The target is a DUF600 domain-containing protein from Dyella japonica.

Target sequence: MVRFRPEADLEVNRDRASMDMIELQAAFVRKVIQALKAPWQAVSIHYENYPLNGRRHEVFTSTFEGDGVKEEFRLSLEAIDVLAELQKQKPESQEEWTWVEFSMDHSGKYCFEYKYGVPPFVAEQLRYM

Starting binder sequence: NLKKKLFFILILLAIKRGEEKYGPDEDFQIMFKGGKVLIFREDDPNFEKKYEGEEEEFEVELEDLEGFTEEEKEIIKNMLEDFTLVRIKN

Modelled complex:
Amino acid sequence: MVRFRPEADLEVNRDRASMDMIELQAAFVRKVIQALKAPWQAVSIHYENYPLNGRRHEVFTSTFEGDGVKEEFRLSLEAIDVLAELQKQKPESQEEWTWVEFSMDHSGKYCFEYKYGVPPFVAEQLRYM
Amino acid sequence: NLKKKLFFILILLAIKRGEEKYGPDEDFQIMFKGGKVLIFREDDPNFEKKYEGEEEEFEVELEDLEGFTEEEKEIIKNMLEDFTLVRIKN
């Protein structure tokens, strides 16, 4: 008797991809917290990843607010690579997001806002090409 | 808005210089910080110094930029105090 279990393997792979997304989001948050060297009230991160001229253009900015002052801070390239991997982990049925606005408050509550289309930084580059 | 225009023109020039330095099919990154522009790869032997902003030598000098007046160069210098990282990847 030959019995084939393709659906179980596919479901494990899809469940693995979903867990990879959750794990990647958590890993990114940990890397953000690790990069913050001072007390913070709010964190704001803008990340774009968009195909242009056969290559990926990634744009990254990050700031935090502490004591009423906004400052930039630097994430490791490993942290930025987590966001790039997060983009690759999207379900096949979904449109590929092209930029994300990440926010986190002083309690560690965070949000990933995924967005689509031509991202703002690339859009400005195109205006001046 | 003049500052916005100058910033994105500078980005385009930096991309062009990165492509000239490494080749059109190579990965590289452009870092804007402290009025300076750095262009480097992850395998750069001085990567950590450049990424942490400790490098004293820079790939792009504002004084060497063509097509910008001295007033425009001063505007660019002041707006590069914010950190921006651009990565060009295959």

All structures and binding effects described here are computed predictions, not measurements.

Q: The binder's F8, in its first helix, packs against target F121, E124, Q125 and Y128. Its loop residue D25 grazes target R55, and T84, in its third strand, rests on target T61. What happens with F8L, D25L and T84V together?

A: The candidate ranks far lower than the start, and the model cannot place it reliably on the target. Losing the ring at binder position 8 is a plausible cause, but the swaps come together, so none can be singled out.

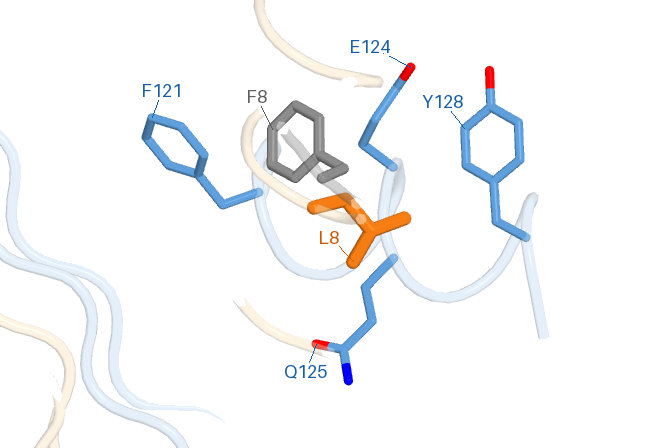
F8L beside target F121, E124, Q125 and Y128, with the old side chain gray, the new one orange and the target's residues blue. Dashes in these pictures mark polar contacts in a single prediction; the discussion ignores those that don't recur across predictions.

Q: I15, further along the binder's first helix, only brushes target H57 and Q125. How does I15K fare?

A: It is predicted to weaken binding, so the start remains the running best. The lysine does hydrogen-bond to H57, but that may not repay the cost of moving a charged group partly out of water.

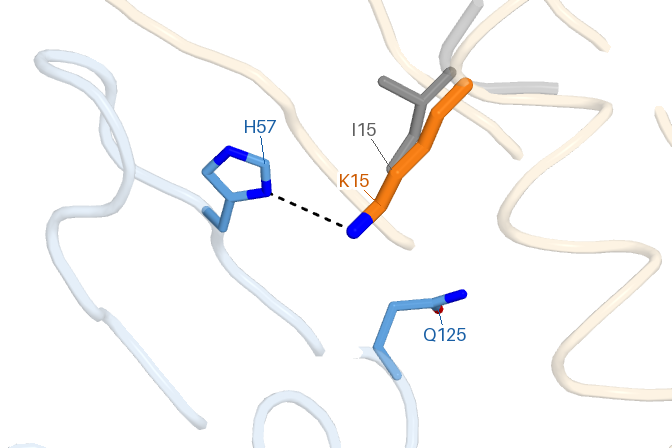
I15K with target H57 and Q125.

Q: The binder's L38, in its second strand, has no lasting target contact. In the third strand, F83 packs on target F60, E72 and R74, while L85 pairs its backbone with F60. What do L38H, F83D and L85N do?

A: Together they rank lower. D83 forms a salt bridge with R74 but sits against the like-charged E72, and N85 keeps the backbone pairing while touching F60. The binder's K33 also loses its salt bridge to E72. Polar side chains may suit the surface around F60 poorly, though the blame cannot be divided.

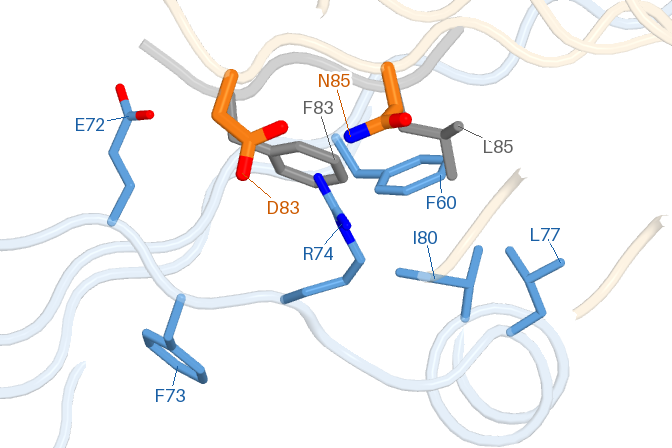
F83D and L85N among target F60, E72, F73, R74, L77 and I80.

Q: The binder's helical E19 forms a salt bridge with target R55, its loop residue P24 hydrogen-bonds to R55 through the backbone, and K89, in the third strand, pairs its backbone with target R56. What about E19V, P24E and K89E?

A: This combination is predicted to be very harmful. The backbone bonds survive, but V19 gives up the salt bridge and E89 brings a negative charge close to target E58. Either electrostatic change could contribute.

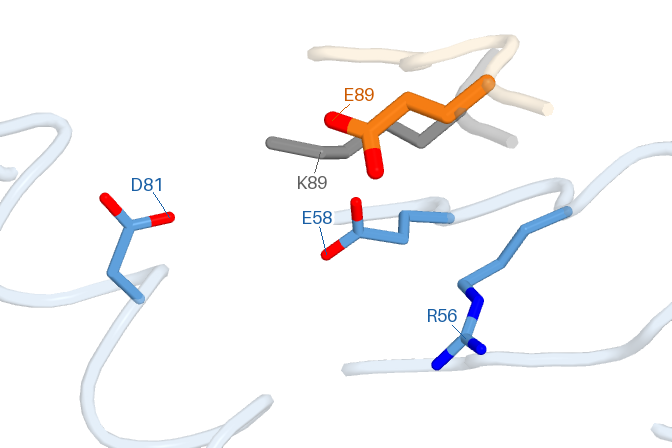
K89E near target R56, E58 and D81.

Q: The binder's F8 lies against target F121, E124, Q125 and Y128. What does F8Y do by itself?

A: It ranks higher, and the Y8 design becomes the running best. Tyrosine packs on the same residues. It keeps the aromatic ring, and its hydroxyl may suit a patch that mixes aromatic and polar side chains, although no new hydrogen bond appears to explain the gain.

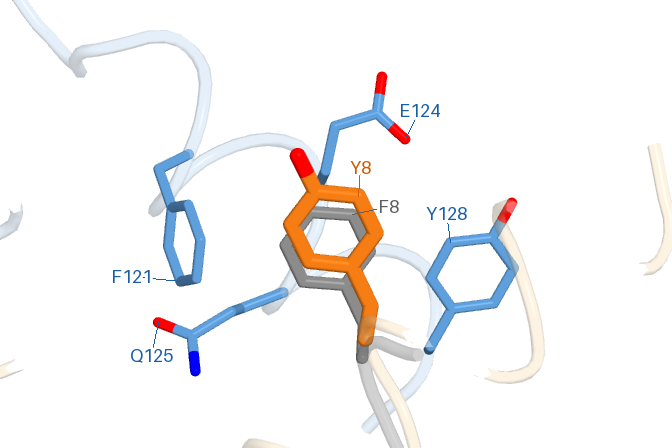
F8Y against target F121, E124, Q125 and Y128.

Q: The binder's L85 forms backbone hydrogen bonds with target F60, joining a strand from each protein. How does L85I compare?

A: Lower is where it ranks, and leucine stays. Isoleucine preserves the pairing and adds packing on F60, while the binder's R87 reaches target L77. Isoleucine also generally suits strands, so neither that tendency nor the contacts explain the drop.

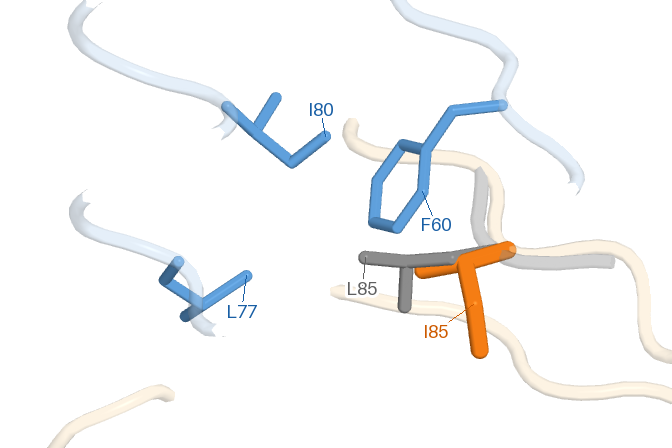
L85I with target F60, L77 and I80.

Q: I88, in the same binder strand, packs on target R55 and H57. What follows from I88D?

A: The candidate ranks much lower, with no dependable bound arrangement. An acid next to an arginine can look attractive, but this site probably needs a nonpolar side chain to lie against R55 and H57. Aspartate is also a poor strand former.

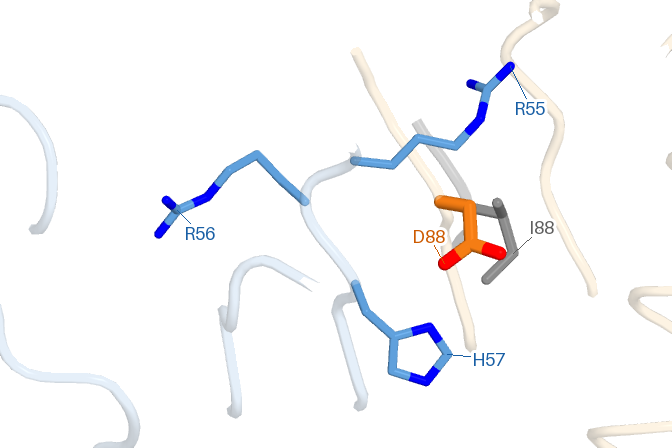
I88D beside target R55, R56 and H57.

Q: The binder's K89 holds target R56, backbone to backbone. What is the effect of K89E alone?

A: It is predicted to weaken binding sharply. The pairing persists, but the glutamate lies near target E58, and the binder's K4 and K5 lose their contacts with target E124 and Y128. Repulsion is a likely contributor, and this swap may account for much of the earlier drop with E19V and P24E.

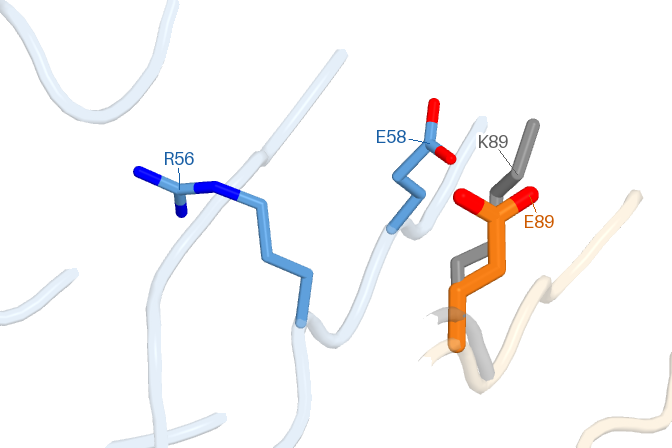
K89E with target R56 and E58.

Q: And K89V, which puts an uncharged side chain on that same binder residue paired with target R56?

A: This also ranks far below the running best. The pairing again survives, while the binder's T84 and V86 slip off target F121. Valine carries no charge to repel E58, so repulsion cannot be the whole story. Both swaps remove a positive charge near an acidic part of the target, which may be the shared cost.

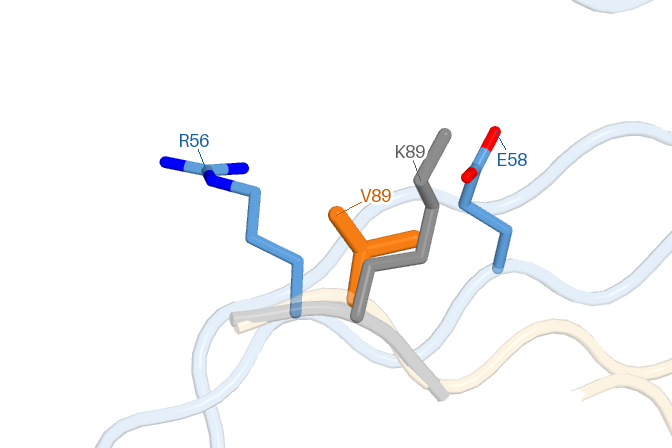
K89V with target R56 and E58.

Q: In the running best, the binder's T84 touches target T61 and F121. What does T84M bring?

A: It is predicted to be harmful. Methionine keeps those contacts and extends to target V59, but the binder's F7 and V86 lose their packing on F121. The longer side chain probably crowds its neighbors, suggesting that a compact one fits better here.

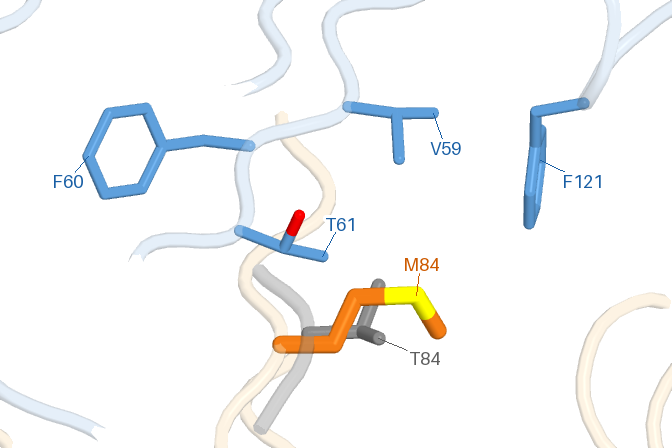
T84M among target V59, F60, T61 and F121.

Q: Q29, in the binder's first strand, makes only glancing contact with target L77. How does Q29F rank?

A: It ranks about level with the running best and is not carried forward. The ring does pack on L77. The binder's F47 and Y51 already cover that leucine, so further cover may add little.

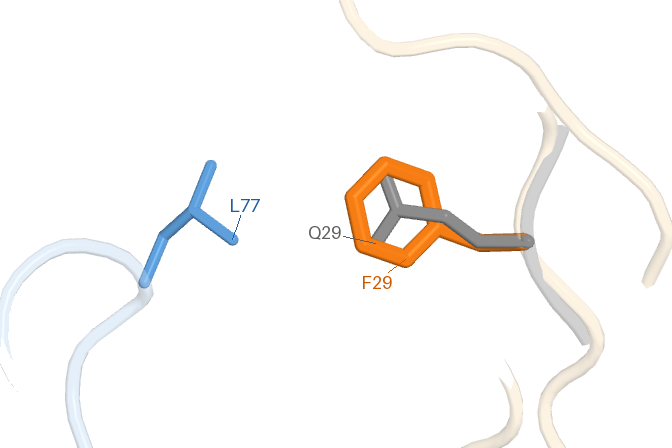
Q29F next to target L77.

Q: The binder's loop residue E42 also packs on target L77. What happens with E42D?

A: The swap is predicted to be harmless, with no real gain, and E42 stays. The shorter aspartate keeps the charge but scarcely reaches L77, which suggests that this bit of packing matters little.

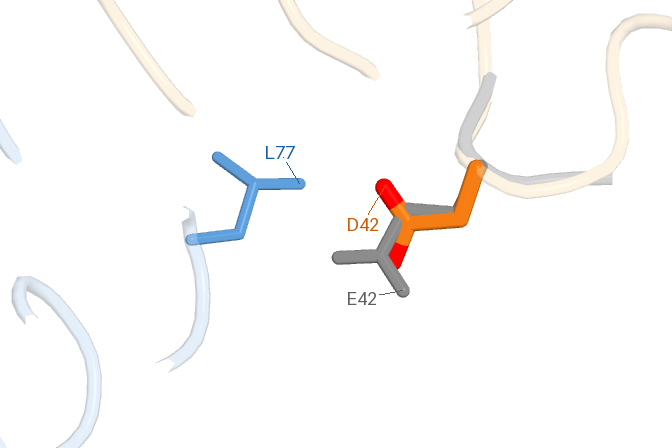
E42D next to target L77.

Q: K4, in the binder's first helix, forms a salt bridge with target E124. Its strand residue F28 skims target R55. Y51, in its second helix, packs on target R74, L75 and L77, with hydrogen bonds to R74 and L75. What about K4I, F28Y and Y51I?

A: The ranking falls steeply. None of the new side chains keeps a stable contact with the target. The losses at binder positions 4 and 51 are the likeliest causes, since isoleucine can replace neither lysine's charge nor tyrosine's ring and hydroxyl, but their shares are unknown.

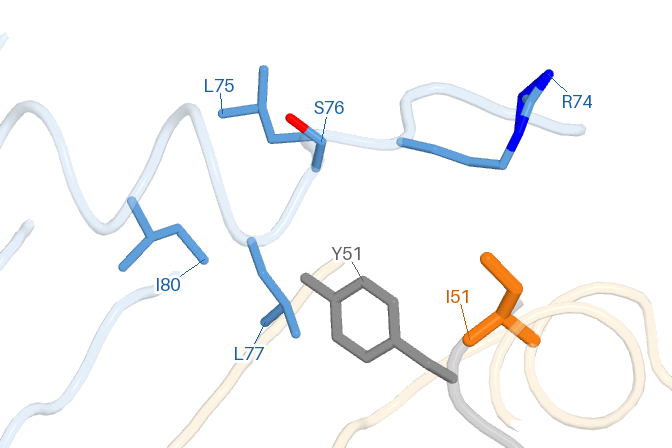
Y51I near target R74, L75, S76, L77 and I80.

Q: R87, in the binder's third strand, pairs its backbone with target E58 and forms salt bridges with both E58 and D81. What does R87H do?

A: Binding is predicted to weaken greatly. Histidine keeps the pairing and hydrogen-bonds to E58, but the salt bridges from this position vanish. Shorter and mostly uncharged, it probably cannot serve both acids, and a new bridge from the binder's K89 to E58 does not rescue the candidate.

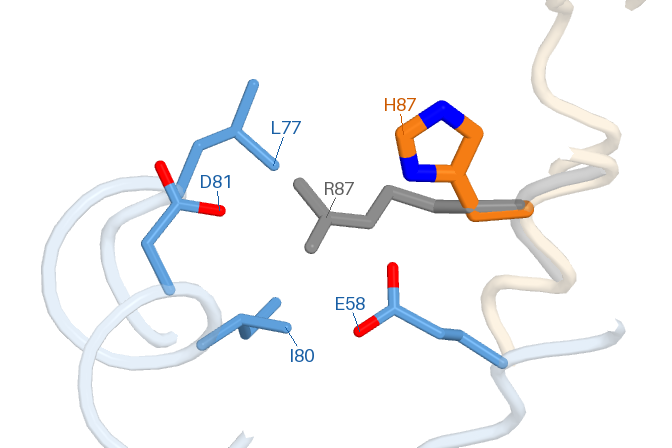
R87H with target E58, L77, I80 and D81.

Q: Back at the binder's E42, which rests on target L77, what comes of E42K?

A: It ranks far lower. The lysine makes no lasting target contact, and distant binder contacts with target E124 and F121 are lost. Since aspartate is tolerated with hardly any packing, the charge reversal probably matters more than leaving L77. The contacts do not show why, and the nearby target D81 might even have been expected to favor lysine.

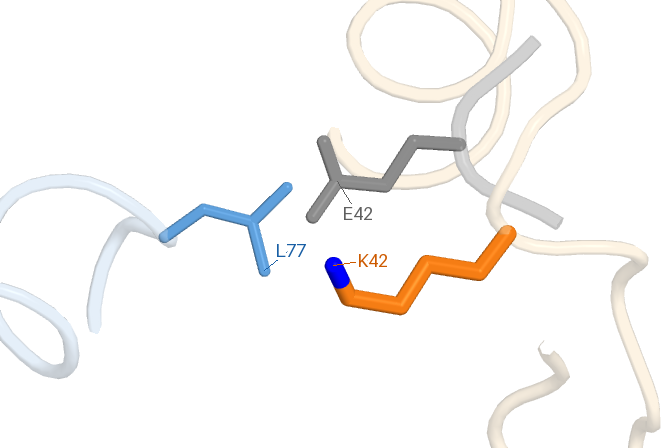
E42K near target L77.

Q: The binder's helical I9 just grazes target Y128, its F83 packs on target F60, E72 and R74, and its L85 pairs with F60. Where do I9L, F83E and L85I land?

A: Their rank is essentially unchanged from the running best, and they are not kept. L9 packs on Y128 and I85 on F60, while E83 gains a salt bridge to R74 at the price of sitting beside E72. Because L85I alone ranks lower, the other swaps may be offsetting it. The ring at binder position 83 appears replaceable, at least in this company.

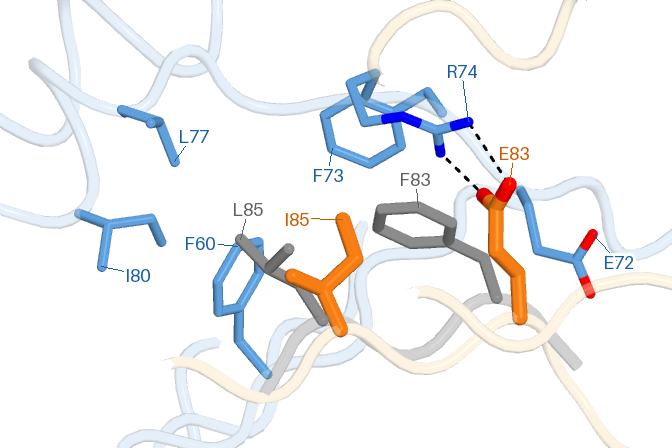
F83E and L85I among target F60, E72, F73, R74, L77 and I80.

Q: The binder's K4 packs on target E124 and forms a salt bridge with it, though it also lies near the like-charged R127. What is the effect of K4F?

A: It is predicted to be strongly harmful. Phenylalanine finds no steady partner, and along the same helix the binder's Y8 loses target Y128 and its L12 loses target M129. Together with the K4I candidate, this suggests that the lysine's salt bridge helps seat the helix.

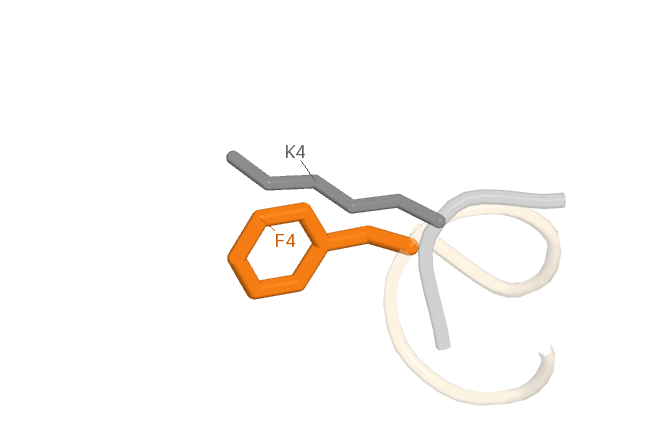
K4F, with the old binder laid onto the new pose and no target residue close enough to be drawn.

Q: Along the binder's third strand, T84 touches target T61 and F121, L85 pairs with target F60, and I88 packs on target R55 and H57. What do T84V, L85I and I88V do together?

A: The candidate ranks higher and becomes the running best. V84 and V88 keep their predecessors' contacts, and I85 adds packing on F60. Elsewhere, the binder's I15 settles on H57, R87 packs on F60, and D27 takes over from E19 in the salt bridge to R55. Compact, branched, nonpolar side chains may help this strand fit snugly. No single swap earns the credit, and L85I, which ranks lower alone, shows how much context can matter.

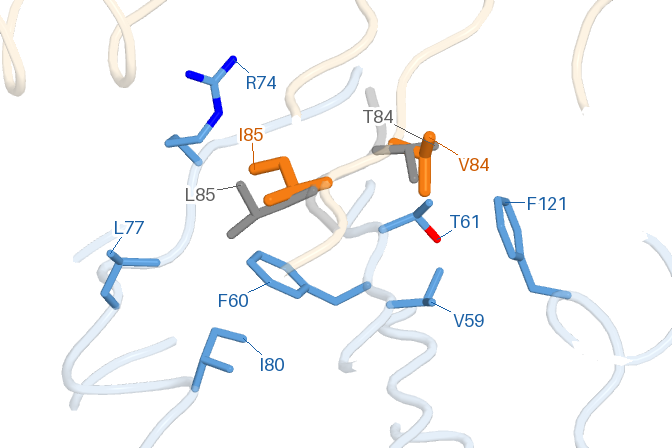
T84V and L85I with target V59, F60, T61, R74, L77, I80 and F121.

That candidate is the best overall. It carries F8Y, T84V, L85I and I88V, ranks above the start, and has a confidently predicted interface.

Final binder sequence: NLKKKLFYILILLAIKRGEEKYGPDEDFQIMFKGGKVLIFREDDPNFEKKYEGEEEEFEVELEDLEGFTEEEKEIIKNMLEDFVIVRVKN

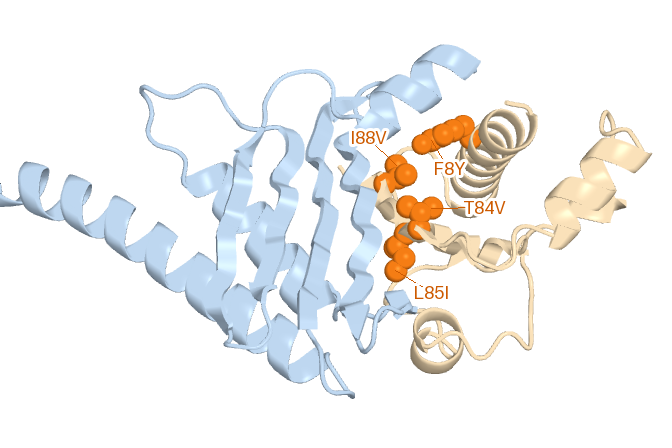
The whole final complex, with the target pale blue, the binder pale orange and the side chains that differ from the start as orange spheres.

The predictions favor a binder strand that pairs with target R56, E58 and F60 and carries the right side chains, since several candidates keep the backbone bonds yet rank much lower. They favor arginine at binder position 87 and lysine at 89, both of which form salt bridges with target E58 and D81 in the final model. Valine, isoleucine and valine at 84, 85 and 88 are favored as a set.

Against the target helix spanning F121 to Y128, the predictions favor an aromatic residue at binder position 8, tyrosine over phenylalanine, and a lysine at 4 to meet target E124. They also prefer isoleucine to lysine at 15 and an acid of either length at 42. The binder's Y51 looks worth keeping against target R74, L75 and L77, though it is never changed alone.

They disfavor removing the positive charge at binder position 4, 87 or 89, or placing aspartate at 88, methionine at 84 or lysine at 42. Extra packing on target L77 from binder position 29 brings no predicted benefit.